# Side-chain replacements in a nanobody against a Rhizobium DUF6894 protein

The target was a DUF6894 domain-containing protein from Rhizobium, and the sequence used may represent a single domain of it. The binder was a nanobody (VHH). Both chains are numbered sequentially, so nanobody positions do not follow a standard antibody scheme.

Target sequence: MATYYFQLVDHDGVQPTEMSYEFDTTEAAIEEGRTALAEMAADGLPLGDYHMLSVEVFDHERKPVREIRLILEEIDKTVPTHPSPLSEG

Starting nanobody: QVQLQESGGGLVQAGGSLRLSCAASERTSDIKYIGWFRQGPGKEREFAAAIRWDTGAMYYADSVKGRFTISRDNDKNTVYLQMNSLKPDDTAVYYCAAGDETKLLQEYLEDFYEYWGQGTQVTVSS

This is the structural model for those sequences.
Amino acid sequence: MATYYFQLVDHDGVQPTEMSYEFDTTEAAIEEGRTALAEMAADGLPLGDYHMLSVEVFDHERKPVREIRLILEEIDKTVPTHPSPLSEG
Amino acid sequence: QVQLQESGGGLVQAGGSLRLSCAASERTSDIKYIGWFRQGPGKEREFAAAIRWDTGAMYYADSVKGRFTISRDNDKNTVYLQMNSLKPDDTAVYYCAAGDETKLLQEYLEDFYEYWGQGTQVTVSS
């Protein structure tokens, strides 16, 4: 068991890192962060000016060990994304 | 409708221990986690600890980690908060609360707790 801290970023802003969680390994803590990020996305996709949801994982010394970001891109296919046939590309 | 009843608050000397209990009503099938929040004099209510109902996973505010232990008696729908090495700063009204939706890494947010007890006073003297 080791202590980890998490910082979540969602549509409401940056959440505090004052909560400690215990996991057997760093990878277990990261897996929890991945699953939490998926839950956050189910609650609301990152649309508009705030295009990102994230979970950052910190070790017991509050040093960052992983940042997990979810970014939604919507690509408008009614606007050309490639050069026309008359251009090099 | 879940009803929560806290007990075990009181006056204790610094360095002492106290155990809080939270009894949940018979309608607990939808509960996902139970937590403790506290509100000290002149402060906003803050998270202290929570336990996941199905897995027994435990979460602590950094300010209480190592001193407080949350536990559950599965047979009695009761959650305990064992508070050791108490400090005057731990003086607060302690609230038991329950959430009915899984919110990983967000169990510290009051907004995700649907049901609340009335609170029990803990006073730690110097």
């Amino acid at each position: 068991m080791a202590t980890y801290y998490f910082q979540l970023v969602d549509h409401d802003g940056v959440q505090p890192t004052e909560m400690s969680y215990e996991f057997d390994t760093t990878e277990a803590a990261i897996e929890e962060g991945r699953t939490a990020l998926a839950e956050m996305a189910a609650d609301g996709l990152p649309l508009g000016d705030y295009h990102m949801l994230s979970v950052e994982v910190f070790d017991h010394e509050r040093k960052p060990v992983r940042e997990i970001r979810l970014i939604l891109e919507e690509i408008d296919k009614t606007v050309p994304t490639h050069p026309s046939p008359l251009s090099e590309g | 409708q879940v009803q929560l009843q806290e007990s075990g608050g009181g006056l204790v000397q610094a360095g002492g221990s106290l155990r809080l209990s939270c009894a949940a009503s018979e309608r607990t099938s939808d509960i996902k986690y139970i937590g403790w929040f506290r509100q000290g004099p002149g402060k906003e209510r803050e998270f202290a600890a929570a336990i996941r109902w199905d897995t027994g996973a435990m979460y602590y505010a950094d300010s209480v980690k190592g001193r407080f232990t949350i536990s559950r008696d599965n047979d009695k729908n009761t959650v305990y908060l064992q508070m050791n090495s108490l400090k005057p700063d731990d003086t607060a009204v302690y609230y038991c609360a329950a959430g009915d939706e899984t919110k990983l890494l967000q169990e510290y947010l009051e907004d995700f707790y649907e049901y609340w007890g009335q609170g029990t006073q803990v006073t730690v003297s110097s």

The site on the target combined strands (Tyr5, Phe6, Leu8, Met19 through Phe23, and Val55), helical surface (Glu32, Gly33, Thr35, Ala36, Glu39, Met40 and Asp43) and loops (Met1, Pro16 and Glu18). It thus offered both hydrophobic and acidic side chains.

All structures and binding outcomes described here were computed by a predictive model, not measured. Each round changed the reference, meaning the best design up to that point, and was compared with it. The first reference was the starting nanobody, which could not be placed on the target with confidence.

## Round 1: Q106G

Replacing the binder's Gln106, in CDR3, with glycine was predicted to destabilize the complex. Glycine removes the side chain and frees the backbone, which can make a loop more costly to order. Neither design had a reliable pose, however, so no contact could explain the result. Gln106 stayed.

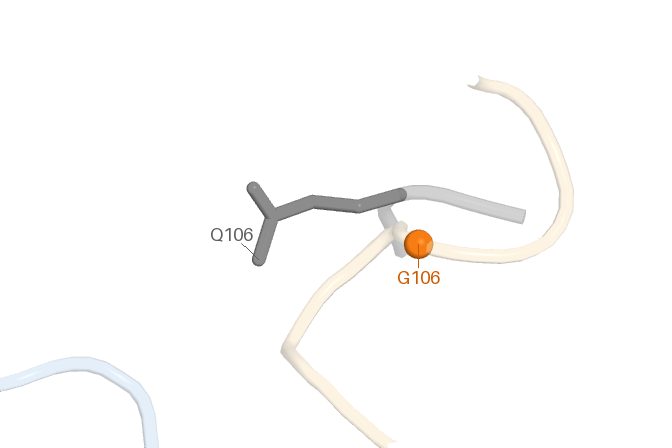
Q106G with the old binder laid onto the new pose, in the close-up colours of gray for the old side chain, orange for the new and blue for target residues, none of which is near enough to be drawn here. Only one of the repeated predictions is pictured each time, with dashes for its possible hydrogen bonds; some don't hold up in repeat predictions, and the text doesn't count them.

## Round 2: Y59D

With aspartate in place of Tyr59 in CDR2, the nanobody ranked worse. The replacement traded a large aromatic ring for a short, negatively charged side chain. That might be a poor match for an acidic site, but the binding mode was uncertain before and after, and the reference was kept.

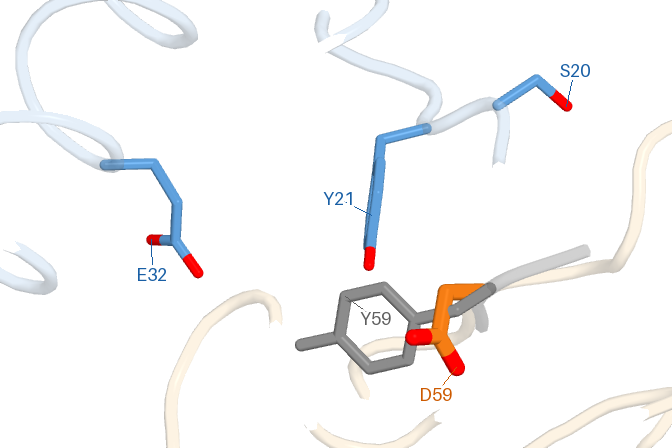
Y59D, shown with target residues Ser20, Tyr21 and Glu32.

## Round 3: Y59K

Lysine at the same binder position also underperformed in silico, and again no trustworthy pose emerged. Since both signs of charge had lost to tyrosine, repulsion alone was an incomplete explanation. One tentative reading was that position 59 preferred an uncharged side chain. Tyr59 remained.

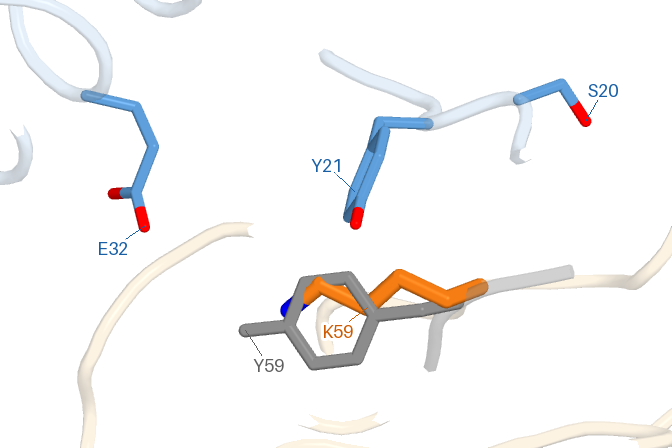
Y59K, shown with target residues Ser20, Tyr21 and Glu32.

## Round 4: Y108L

Changing the binder's CDR3 residue Tyr108 to leucine was expected to reduce affinity. Leucine keeps hydrophobic character but lacks the flat ring and the hydroxyl. With neither design convincingly docked, there was no telling which feature mattered, and the replacement was dropped.

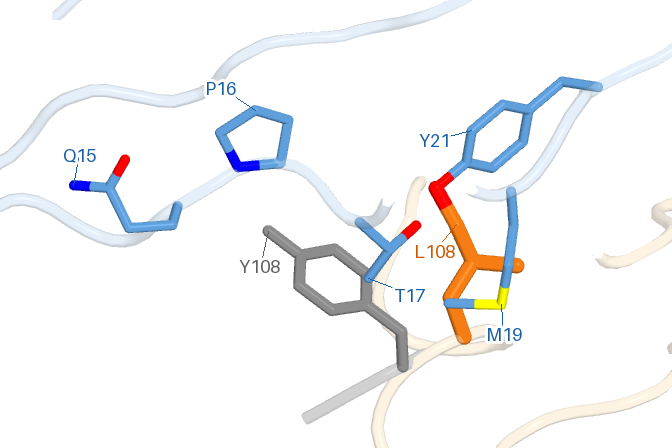
Y108L beside target residues Gln15, Pro16, Thr17, Met19 and Tyr21.

## Round 5: L105H

Histidine in place of the binder's Leu105, also in CDR3, ranked worse than the reference. An aliphatic side chain became a polar ring that generally needs hydrogen-bond partners when buried. The placement remained too uncertain to show whether it lacked them. Leucine was retained.

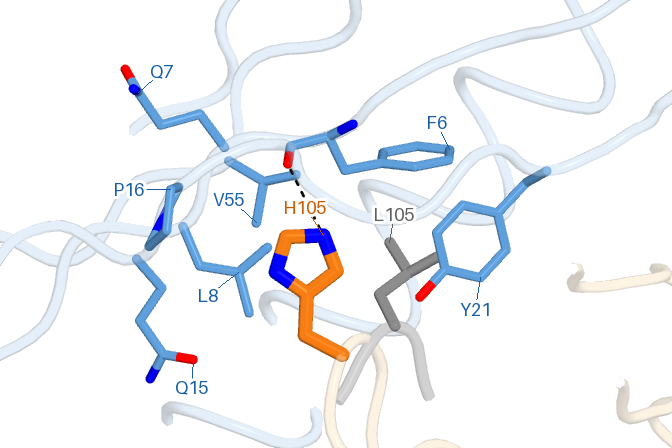
L105H among target residues including Phe6, Leu8, Tyr21 and Val55.

## Round 6: L105E

Glutamate at binder position 105 was predicted to destabilize the complex and was discarded. There was still no dependable interface to inspect. Histidine and glutamate are both more polar than leucine, so rounds 5 and 6 together suggested that this position needed a hydrophobic residue.

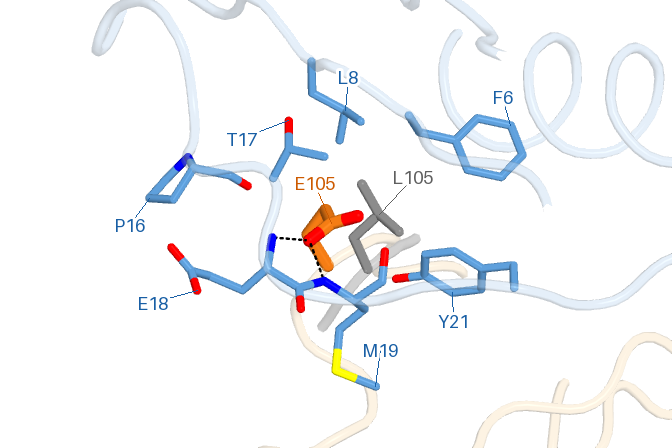
L105E with the old binder laid onto the new pose, near target residues including Phe6, Leu8, Met19 and Tyr21.

## Round 7: Y108I

The nanobody with isoleucine instead of Tyr108 underperformed in silico. Like leucine, isoleucine is aliphatic, though it branches closer to the backbone. Hydrophobicity alone evidently did not substitute for tyrosine in this background, and the unresolved poses gave no further clue. The reference was unchanged.

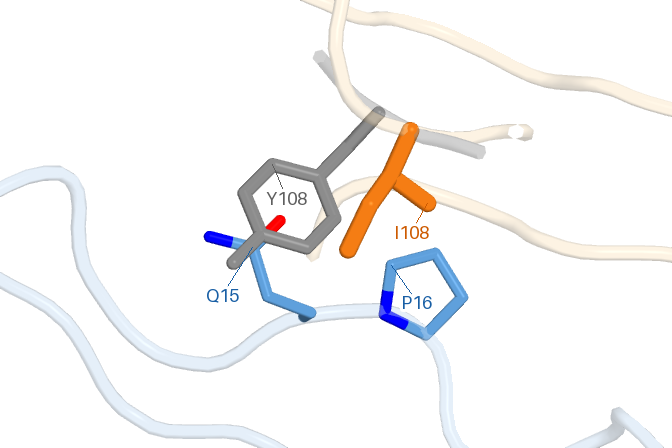
Y108I with the old binder laid onto the new pose, near target residues Gln15 and Pro16.

## Round 8: T102E + K103R + Q106P + E107P

This set of replacements in the binder's CDR3 was expected to reduce affinity. It moved a negative charge from position 107 to 102, kept a positive charge at 103, and added adjacent prolines, which restrict the backbone. No credible pose resulted, and no single replacement could be blamed. None was kept from this round.

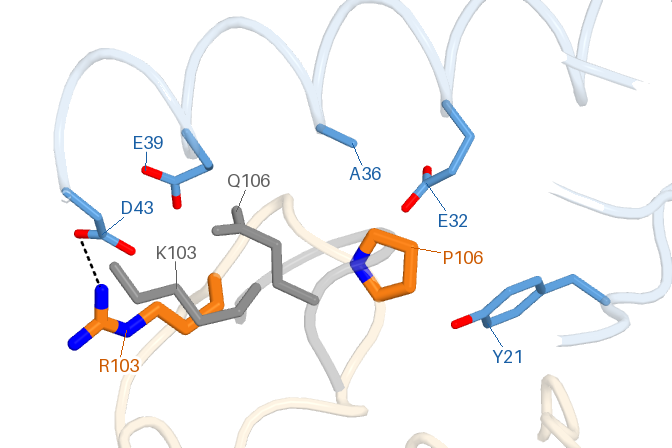
Q106P and K103R with the old binder laid onto the new pose, near target residues Tyr21, Glu32, Ala36, Glu39 and Asp43.

## Round 9: W53L + M58K + L104F + E107P

These replacements, spread over CDR2 and CDR3, together outperformed the starting nanobody in silico and gave the new reference. Where the old pose had been unreliable, there was now an interface to read.

In CDR3, Phe104 lay against the target's helical residues Glu32, Thr35, Ala36 and Glu39, and its backbone hydrogen-bonded to Glu39. Pro107 rested on the target's Met19, a plausible nonpolar partner. In CDR2, Lys58 formed a backbone-to-backbone hydrogen bond with the target's Glu22, while Leu53 made no lasting contact.

The set also made the binder more positive, which may have suited the acidic site. No replacement was tested alone, so the credit belonged to the group. E107P had also been part of round 8, where its companions and the outcome were different.

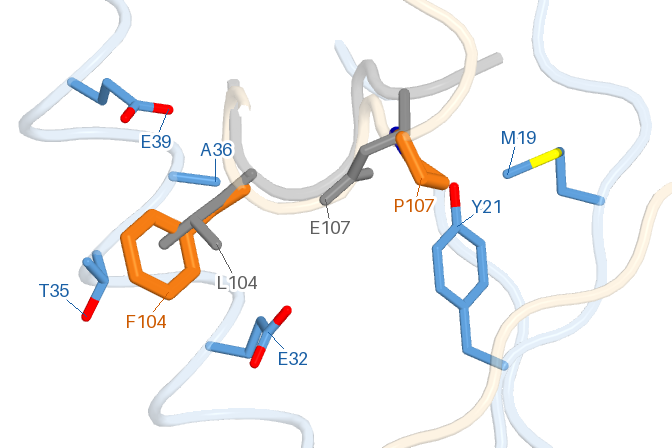
L104F and E107P, shown with target residues Met19, Tyr21, Glu32, Thr35, Ala36 and Glu39.

## Round 10: Y59V

Valine in place of the binder's Tyr59 was expected to enhance affinity greatly, and it was carried forward. Tyrosine had touched the target's Met19 and Tyr21 and hydrogen-bonded to Glu32. Valine kept the nonpolar contacts and gave up the hydrogen bond. Meanwhile, the binder's Phe104 reached the target's Phe23 and lost its contacts with Thr35 and Ala36, along with its backbone bond to Glu39.

A reasonable inference was that the smaller side chain let Phe104 settle against a more aromatic surface. Size was probably not the whole story, since aspartate, like lysine, had ranked worse here, albeit in the starting background. Valine was both compact and nonpolar.

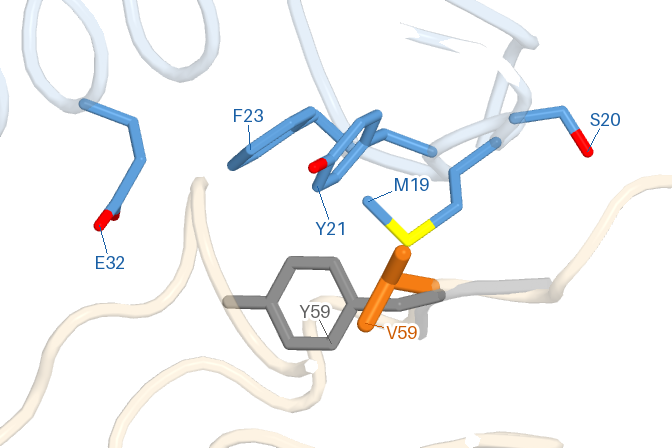
Y59V, shown with target residues Met19, Ser20, Tyr21, Phe23 and Glu32.

## Round 11: K103Y

Exchanging the binder's CDR3 residue Lys103 for tyrosine was predicted to destabilize the complex. Lysine had lain along the target's Glu39 and formed a salt bridge with Asp43. Tyrosine still touched Glu39 and added a backbone hydrogen bond to it, but could not supply the salt bridge.

Elsewhere, the binder's Arg52 gained contact with the target's Glu32, while binder Asp62 lost its contact and backbone bond with target Glu18, and binder Pro107 left target Met19. The lost charge pair and these wider losses probably outweighed the gains. Lys103 stayed.

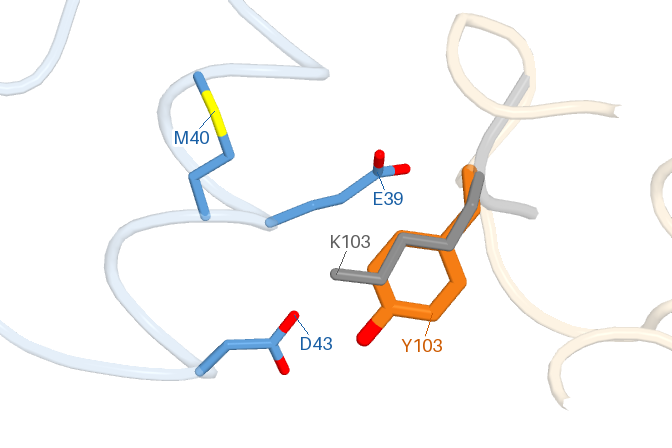
K103Y beside target residues Glu39, Met40 and Asp43.

## Round 12: G56S

Serine at the binder's CDR2 position Gly56 ranked about level with the reference. Glycine had only grazed the target's Met1, and serine did the same. The added hydroxyl found no evident partner at this edge of the interface, and the replacement was not adopted.

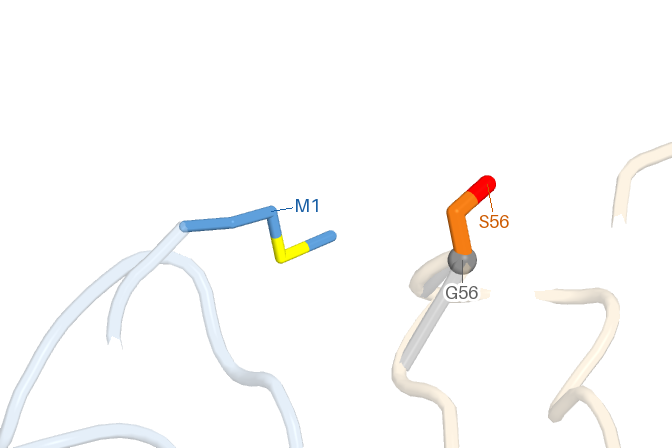
G56S, shown with the target's Met1.

## Round 13: G56P

Proline at binder position 56 left the predicted affinity essentially unchanged. Its ring met the target's Asp24, in place of glycine's faint contact with Met1. With flexible glycine, small polar serine and rigid proline all faring alike, the position appeared tolerant but of little consequence. Gly56 was kept.

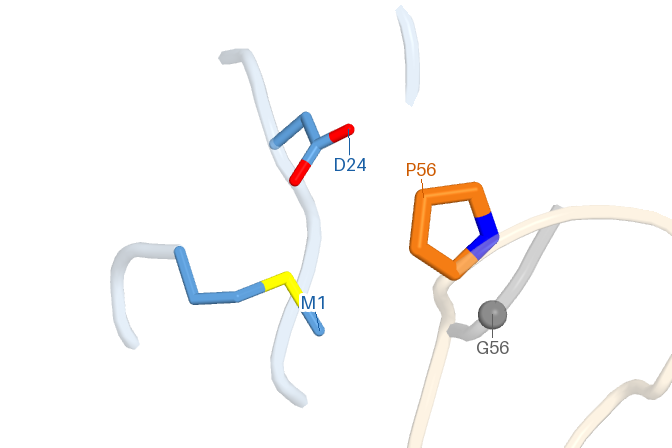
G56P, shown with target residues Met1 and Asp24.

## Round 14: K58D + V59I + K103N + Y108H

This combination across CDR2 and CDR3 ranked far worse and was rejected. In the reference, the binder's Lys58 had bonded through its backbone to the target's Glu22, and Val59 had touched Met19 and Tyr21. Binder Lys103 had contacted target Glu39 and paired with Asp43, while binder Tyr108 had rested on target Pro16 and Met19. After the change, the nanobody could no longer be placed reliably.

Removing both lysines and adding an aspartate made the binder more negative against an acidic surface, which was a plausible cause. The bulkier isoleucine or the histidine could also have contributed, and the round did not separate them.

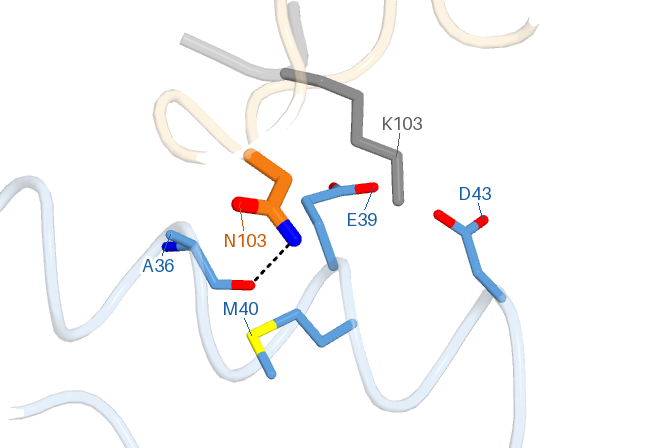
K103N, shown with target residues Ala36, Glu39, Met40 and Asp43.

## Round 15: Y108N

Asparagine in place of the binder's Tyr108 performed about as well as the reference in silico. Tyrosine had contacted the target's Pro16 and Met19, whereas asparagine touched only Met19. The ring and its Pro16 contact therefore seemed dispensable in this background. The contacts did not explain why leucine and isoleucine had fared worse, though those were tested on the starting nanobody. Tyr108 remained.

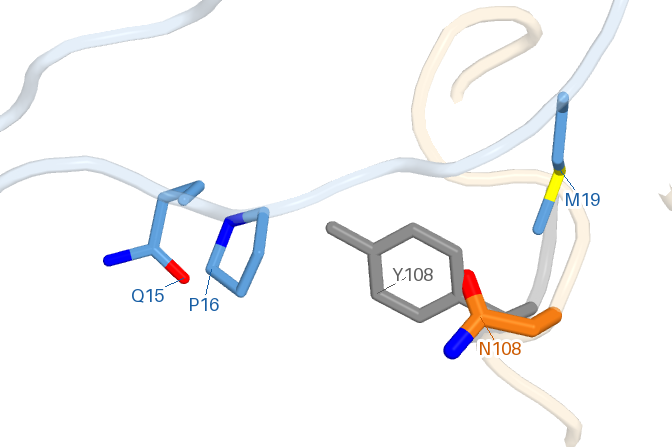
Y108N near target residues Gln15, Pro16 and Met19.

## Round 16: Y33I

Replacing the binder's CDR1 residue Tyr33 with isoleucine was predicted to stabilize the complex, and this design became the reference. Neither side chain made a persistent contact with the target, so the contacts did not explain the gain. An indirect effect on the neighbouring loops was possible but not demonstrated.

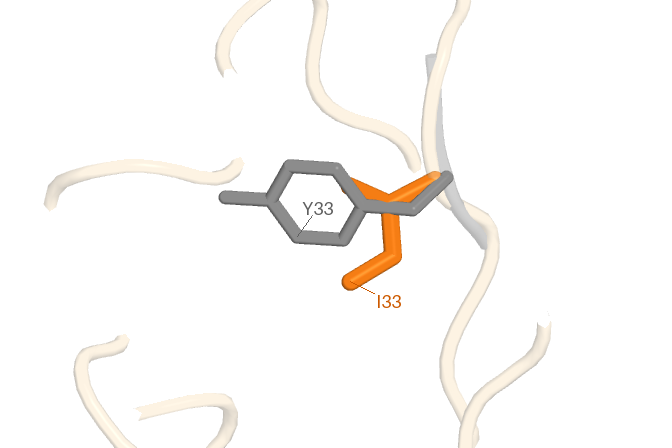
Y33I, with no target residue near enough to be drawn.

## The final design

The best design carried Y33I + W53L + M58K + Y59V + L104F + E107P. It ranked far better than the starting nanobody, and its predicted interface was confident.

Final nanobody: QVQLQESGGGLVQAGGSLRLSCAASERTSDIKIIGWFRQGPGKEREFAAAIRLDTGAKVYADSVKGRFTISRDNDKNTVYLQMNSLKPDDTAVYYCAAGDETKFLQPYLEDFYEYWGQGTQVTVSS

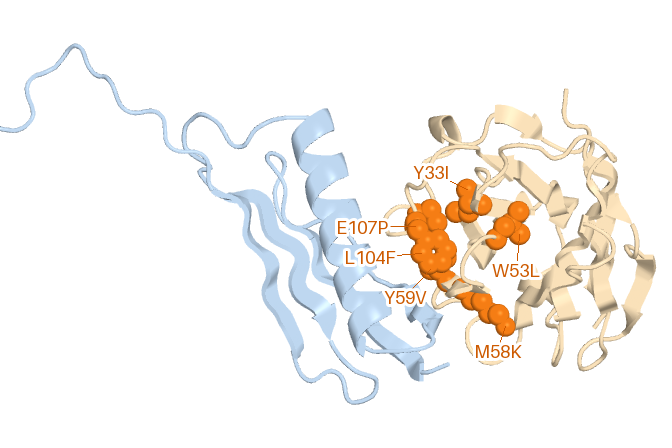
The whole final complex, with the target in pale blue, the binder in pale orange and the side chains that differ from the start as orange spheres.

## What the predictions favored for this target

The predictions favored a hydrophobic centre built from binder positions 59, 104 and 105. Compact, nonpolar Val59 covered the target's Met19 and Tyr21, and aromatic Phe104 met Tyr21, Phe23 and Glu32. Leu105 lay against the target's Phe6, Leu8, Tyr21, Glu32 and Ala36, a largely nonpolar setting consistent with its outranking histidine and glutamate. Around this centre, the binder's Phe47, Pro107 and Tyr108 touched target Met19, binder Ala57 touched target Phe23, and binder Gln106 touched target Leu8.

Alongside ran backbone hydrogen bonds resembling strand pairing, from the binder's Lys58, Tyr60 and Asp62 to the target's Glu22, Ser20 and Glu18, respectively. Such bonds depend on backbone placement more than on a particular side chain. The framework residue Lys65 added hydrogen bonds to the target's Tyr5 and Ser20.

Facing the acidic helical surface, the modelled interface used positive and polar groups. The binder's Lys103 formed a salt bridge with the target's Asp43, binder Arg52 formed one with target Glu32, and binder Thr102 hydrogen-bonded to target Glu39. Of these, only position 103 was tested alone. Away from the interface, isoleucine was preferred to tyrosine at binder position 33, while position 56 offered little to gain.

The predictions argued against tyrosine at binder position 59, against losing the positive charge at 103 and, less firmly, against making the binder more negative overall. In the starting background they also disfavored charge at 59, polar residues at 105, glycine at 106, and leucine or isoleucine at 108.